Interviewer: The target is a HEPN domain-containing protein from Thermocladium, possibly just one domain of it: MVRCELEYVNAVRSKIGFDVPPIEEEGTMDEENCFAYAGIYLLGDIYVVYMKDEERVCIEEASTIDEAREVAKRFVKSIC

The starting binder is a nanobody, numbered sequentially along its chain: EVQLQASGGGFVQPGGSLRLSCAASGYTLSTYAVGWFRQAPGKEREFVSAIGRGDSTFTYYADSVKGRFTISRDNSKNTVYLQMNSLRAEDTATYYCAPALLFGPSPRLSDYNYWGQGTQVTVSS

Predicted starting complex, target first:
């Protein structure tokens, strides 16, 4: 379930940590006229898909890496 | 906390080139995406370009600089560069770089923190 509430997004952002790299990332390329980016993180036993475009930042939790990958790909495709 | 220092600004004629550097001290810059922004007097700070963290292939440019500016990084020198070619008067601004706290290149000013001092670029005939 996608959540974009500022309080929730900020709480998850602070739990991930400053220097933790994403497991995987998806995004637009230079040739495209749009910006979209998604990063997949492992937080405890769940995957967190951190997604952003020019207007907002949203998060969706996933229980498997395959689910997280599909969330990330779907988001980027939906913007671009 | 990460603090980045932009340098390499100067005076240049229209059509000229300049390379800016963004360097971190005390931190490994390759763990961050880095963004370049610029601010002209009386205007709001605007996005110029961003590069993903050291393993990432993602780069992004504002439409106004595409084809003229190139962002790159040299992890062995702990530095991100902005190569600016075909400079125009409207590129005159103070240029700033900053790390994105949660990865990934972004045009959103709010995704960046720890703004250091900028470097002045002046393009005039």

How does it sit?

Designer: Its CDR3 loop lies across the target's Phe35, Tyr37, Tyr41, Tyr50 and Lys52. CDR2 meets Pro21, Pro22 and an acidic stretch from Glu25 to Asp30, while CDR1 touches Phe18. All structures and outcomes here are computed, with no affinity measurements behind them.

Interviewer: What happens with T59K and P107F?

Designer: Binder Thr59 hydrogen-bonds to target Asp30, and Pro107 in CDR3 rests against target Phe35. The mutant underperforms in silico, with no reliable placement. Either the lost hydrogen bond or the added bulk could be responsible.

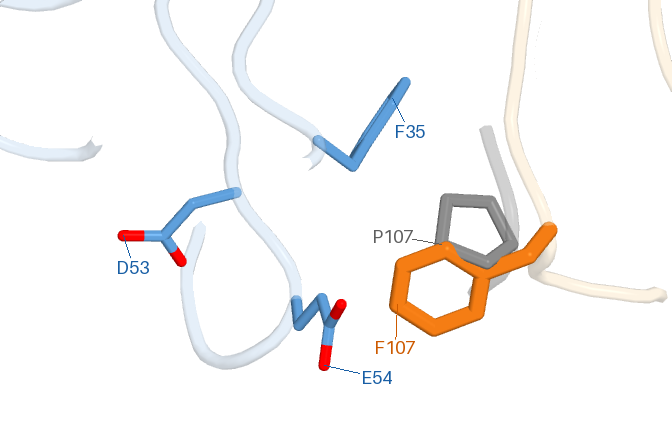
P107F near target Phe35, Asp53 and Glu54, with the old side chain gray, the new orange and target residues blue. Each close-up shows one of several predicted models, with close polar atoms joined by dashes; the text goes by what most predictions agree on, which may be fewer bonds.

Interviewer: And F58R with S106T?

Designer: Phe58 in CDR2 covers target Glu25, Glu26, Gly27 and Met29; Ser106 in CDR3 touches target Phe35 and Lys52. This pair underperforms, and its position is uncertain. Arginine might seem suited to the glutamates, but it gives up a flat packing surface.

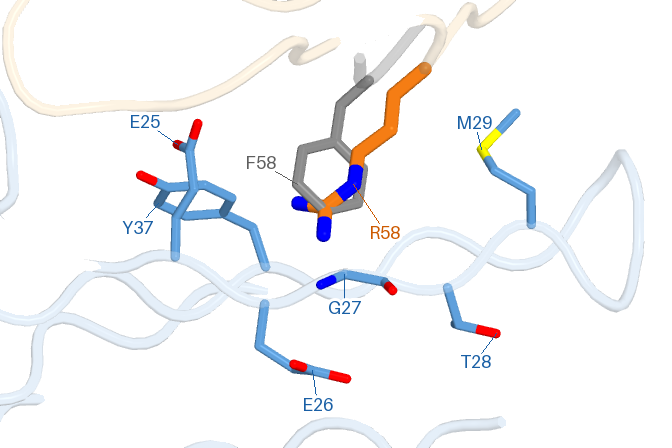
F58R beside target Glu25 to Met29.

Interviewer: What about G104I and S106Q?

Designer: The Gly104 backbone hydrogen-bonds to target Lys52, which Ser106 also touches. The mutant underperforms and finds no convincing pose. Larger side chains may crowd this part of the loop.

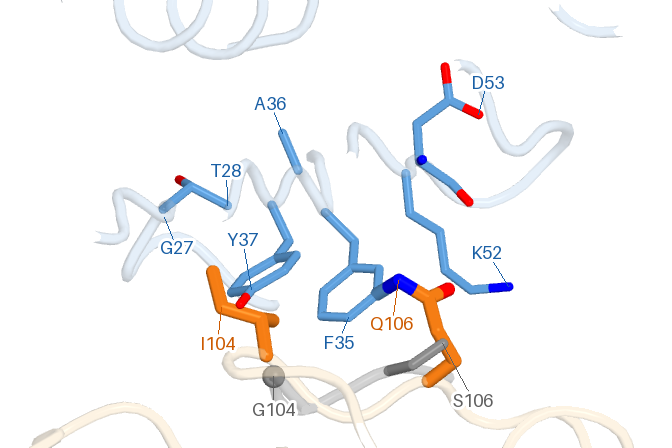
G104I and S106Q near target Phe35, Tyr37 and Lys52.

Interviewer: Suppose S106T comes with F58N?

Designer: That alters the same contacts, along the target's acidic stretch and at its Phe35 and Lys52. It underperforms too, with no dependable pose. Both polar replacements of Phe58 come with S106T, so I cannot separate their effects.

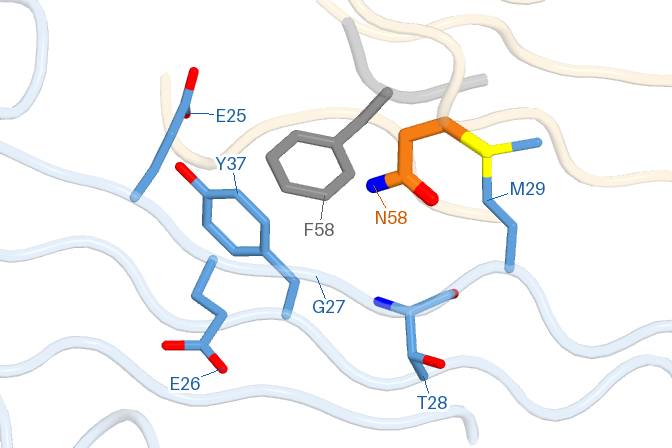
F58N beside target Glu25 to Met29.

Interviewer: How about F58L, L101G and L109P?

Designer: Phe58 covers that acidic stretch, whereas Leu101 and Leu109 in CDR3 make no lasting contact. The mutant performs on a par with the baseline and is not kept. Leu58 touches target Glu26, Gly27 and Tyr37, suggesting that another hydrophobic residue can serve there.

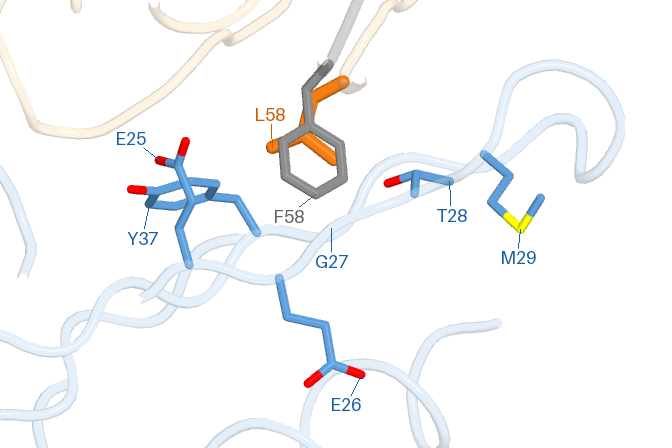
F58L near target Glu26, Gly27 and Tyr37.

Interviewer: What do Y32H, P105L and P107R do?

Designer: Binder Tyr32, Pro105 and Pro107 lie against target Phe18, Tyr37 and Phe35, respectively. The combination underperforms, without a trustworthy pose. Removing the prolines may loosen CDR3 while disturbing its fit against those rings.

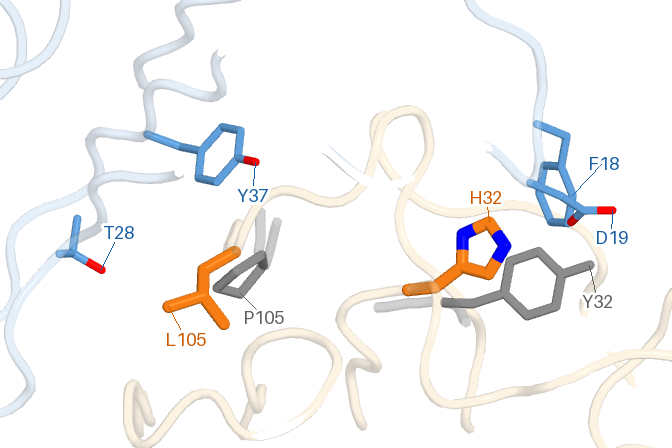
P105L and Y32H near target Phe18 and Tyr37.

Interviewer: And L102D, P107E and R108F?

Designer: Leu102 touches target Arg13 and Tyr50, Pro107 meets target Phe35, and Arg108 lies against target Glu54. Here the mutant underperforms and cannot be placed reliably. Putting acids against aromatic surfaces is plausibly costly.

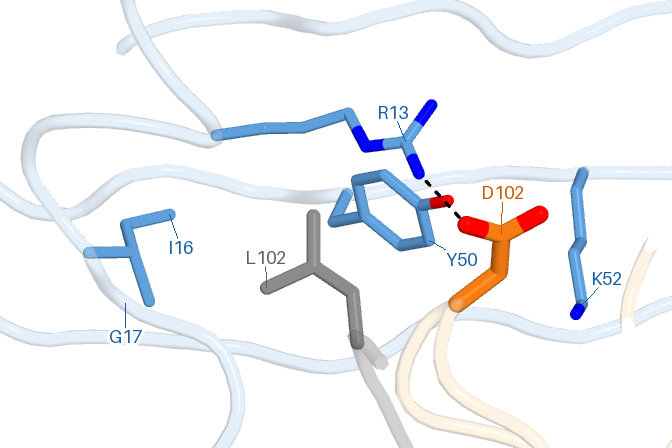
L102D near target Arg13, Ile16 and Tyr50.

Interviewer: What about F103W with P107F?

Designer: Phe103 sits against target Tyr41 and Tyr50, its backbone bonded to Lys52; Pro107 meets target Phe35. Again the result underperforms, with an unresolved pose. Either larger ring could be too bulky.

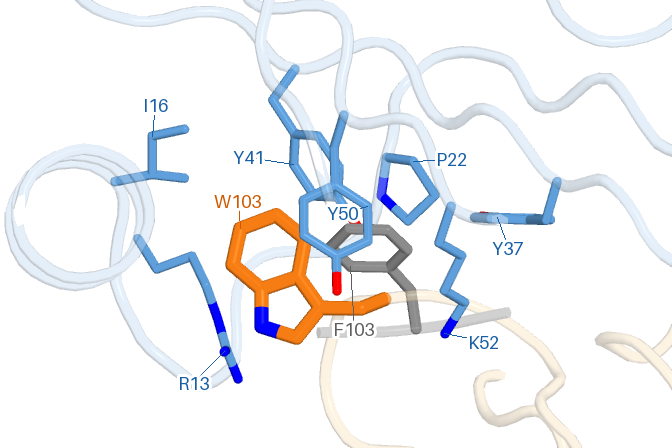
F103W near target Tyr41, Tyr50 and Lys52.

Interviewer: And L101G with P107T?

Designer: Leu101 has no steady partner, and Pro107 leans on target Phe35. This mutant outperforms the start in silico and becomes the baseline. Thr107 keeps that contact, binder Phe58 moves from target Glu25 and Glu26 toward Phe35, and binder Leu102 gains target Asp19 and Val20. Glycine's flexibility and threonine's modest size may let the loop resettle, though neither change is isolated.

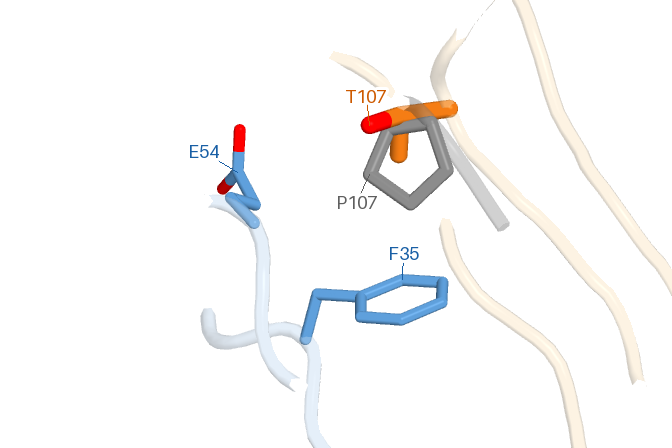
P107T beside target Phe35 and Glu54.

Interviewer: What comes of L102Y, F103L and L109P?

Designer: Leu102 now lies along target Asp19 to Pro21, with a backbone bond to Tyr41. Phe103 touches target Arg13, Ile16, Phe18, Tyr41 and Tyr50, while Leu109 has no steady partner. The mutant outperforms by a wide margin, and all three changes carry forward.

Tyr102 spans target Phe18 to Pro22 and adds a backbone bond to Gly17. Leu103 retains target Arg13, Ile16, Tyr50 and the Lys52 backbone-mediated bond; Pro109 makes no steady contact. Binder Val2, Tyr32 and Pro99 gather around target Phe18. The broader ring and smaller neighbour probably fit this loop better together.

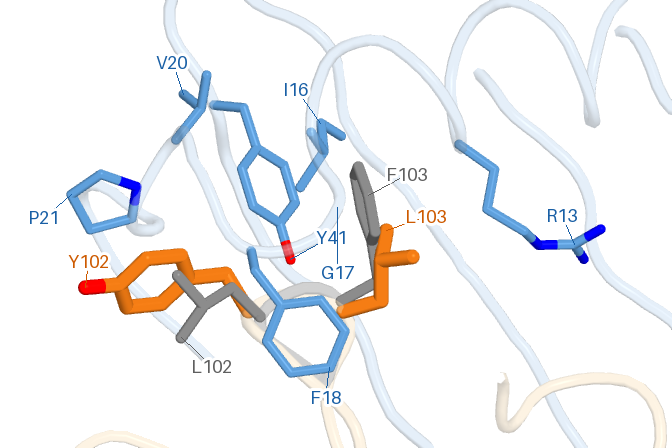
L102Y and F103L near target Ile16, Phe18, Pro21 and Tyr41.

Interviewer: How do T57D, F58T and P99L fare?

Designer: Thr57 grazes target Asp30, Phe58 touches target Phe35, and Pro99 meets target Phe18. They underperform the baseline. Leu99 keeps its partner, but Asp57 and Thr58 make no stable contact. Lost hydrophobic packing and repulsion near Asp30 are plausible causes.

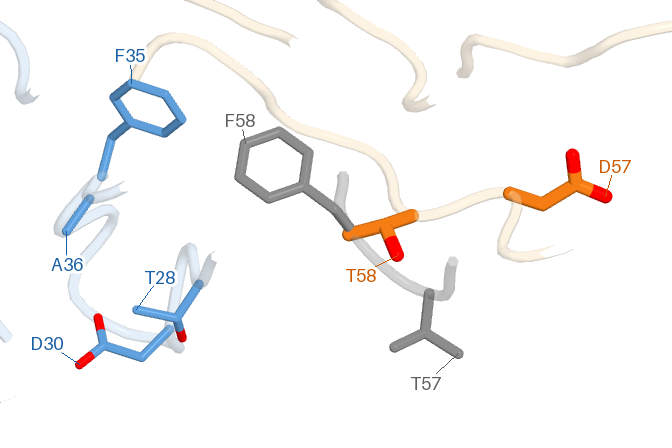
F58T and T57D near target Asp30 and Phe35.

Interviewer: What about G101F and G104F?

Designer: Gly101 brushes target Gly17 and Phe18, and Gly104 bonds through its backbone to target Lys52. This mutant underperforms severely, with no credible pose. The loop may need glycine's small size or backbone freedom at one or both positions.

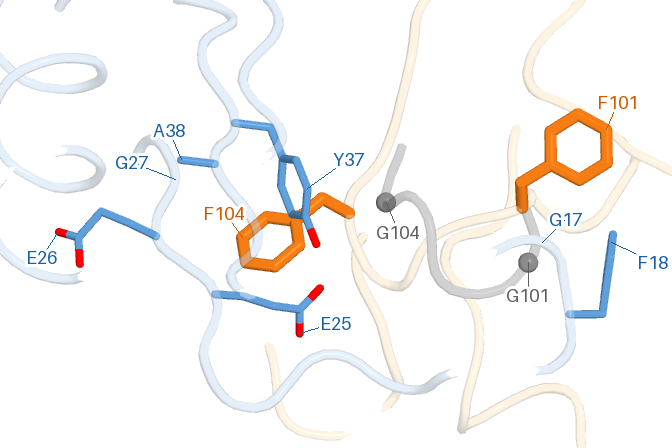
G104F and G101F laid onto the earlier design's pose, near target Phe18, Gly27 and Tyr37.

Interviewer: And Y102K with Y114V?

Designer: Tyr102 stretches along target Gly17 to Pro22, and Tyr114 in CDR3 touches target Phe18. The pair underperforms by a long way. Lys102 follows much of the loop but misses Pro22, while binder Val114 and Val2 lose Phe18. Thinner packing around that loop likely matters.

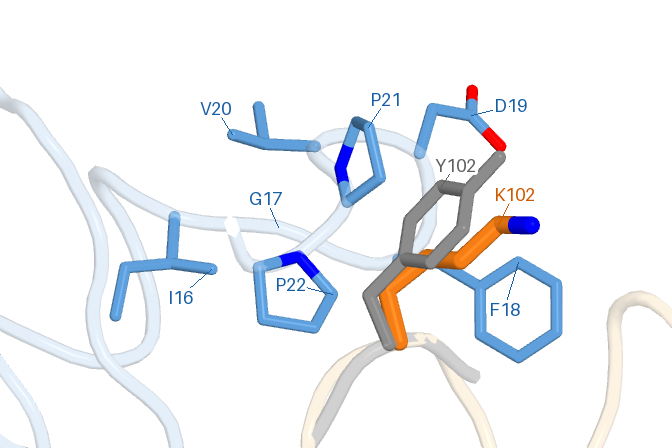
Y102K along target Ile16 to Pro22.

Interviewer: What if G101F accompanies Y102N?

Designer: Gly101 skims the target's Phe18 loop, which Tyr102 covers. The mutant underperforms heavily. Phe101 reaches Phe18, but Asn102 loses target Asp19 to Pro22, and binder Val2, Tyr32 and Pro99 leave Phe18. New polar bonds from binder Arg108 and Asp111 apparently cannot compensate.

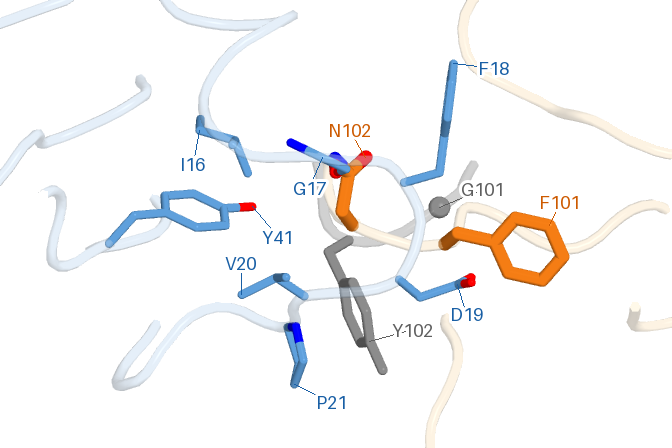
Y102N and G101F near target Gly17, Phe18 and Val20.

Interviewer: What about D55G and N113D?

Designer: Neither Asp55 in CDR2 nor Asn113 in CDR3 has a steady contact. This mutant outperforms and becomes the baseline. Asp113 forms a salt bridge with target Arg13, replacing the one from binder Asp111. Binder Ser106 gains target Lys52, and Arg108 gains target Glu54. Gly55 stays out of contact, but removing an acid near an acidic surface might also help.

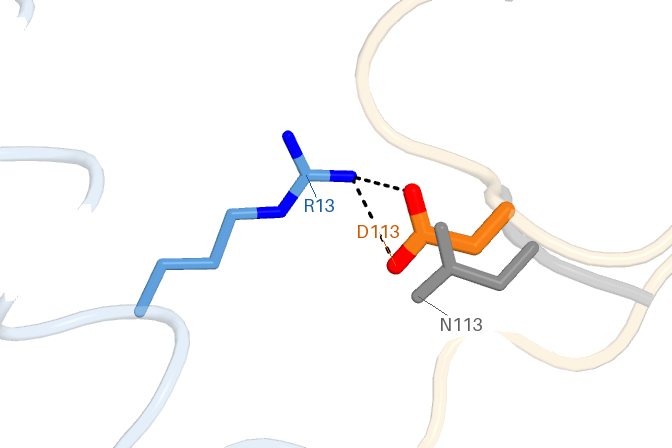
N113D beside target Arg13.

Interviewer: And Y102V with S106G?

Designer: Tyr102 covers the target's Phe18 loop, and Ser106 rests on target Lys52. The mutant falls far short, underperforming the baseline. Val102 misses target Asp19, Pro21 and Pro22, Gly106 only grazes Lys52, and binder Val2, Tyr32 and Pro99 again leave Phe18. Valine is probably too short to replace the ring.

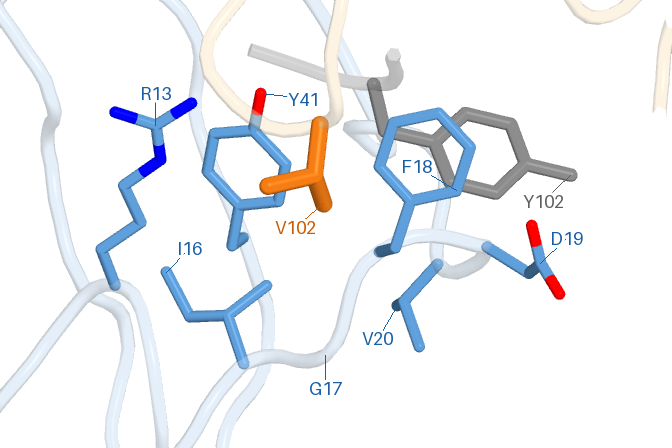
Y102V near target Gly17, Phe18 and Val20.

Interviewer: What do R53W, L103Q and G104D do?

Designer: Arg53 in CDR2 touches target Pro22 and forms a salt bridge with Glu25. Leu103 sits against target Arg13, Ile16 and Tyr50, and both its backbone and Gly104's bond to target Lys52. The mutant underperforms drastically, leaving no reliable pose. The lost charge pair, polarity in a greasy site and crowding could each contribute.

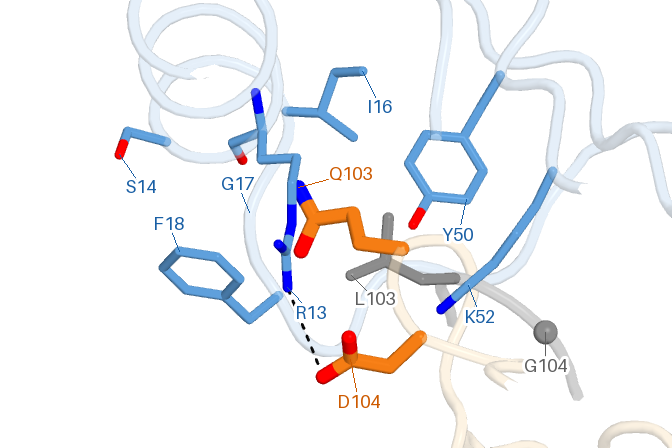
L103Q and G104D near target Ile16, Tyr50 and Lys52.

Interviewer: Which design is best overall?

Designer: The one carrying D55G, L101G, L102Y, F103L, P107T, L109P and N113D. It far outperforms the start in silico, with a confidently predicted interface: EVQLQASGGGFVQPGGSLRLSCAASGYTLSTYAVGWFRQAPGKEREFVSAIGRGGSTFTYYADSVKGRFTISRDNSKNTVYLQMNSLRAEDTATYYCAPAGYLGPSTRPSDYDYWGQGTQVTVSS

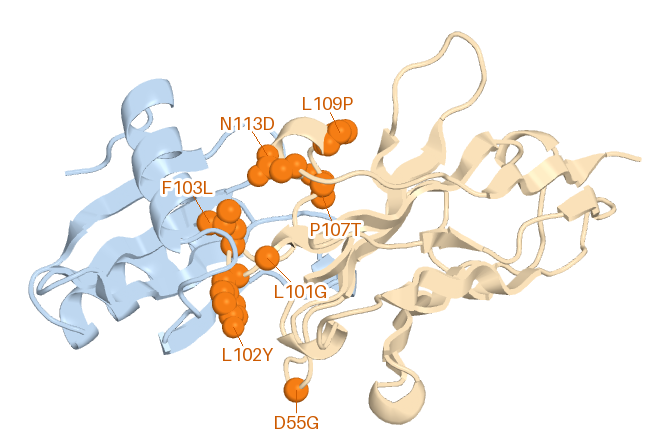
The final complex, with the target pale blue, the binder pale orange and changed side chains as orange spheres.

Interviewer: So what does this target want?

Designer: The predictions favor enclosing target Phe18 with binder Val2, Tyr32, Pro99, Tyr102 and Tyr114. They favor a broad aromatic at binder position 102, a moderate hydrophobe at 103 against target Ile16 and Tyr50, and glycine at 101 and 104, with backbone bonds to target Gly17, Tyr41 and Lys52. Binder position 58 suits a hydrophobe, and 107 a compact residue beside target Phe35. Charges pair at the edges: binder Arg53 with target Glu25, and binder Asp113 with target Arg13.

Since the changes come in groups, individual preferences remain inferences. Still, the predictions argue against losing the ring at 102, adding bulk at 101 or 104, or placing polar residues at 58 or 103 and large or charged ones at 107.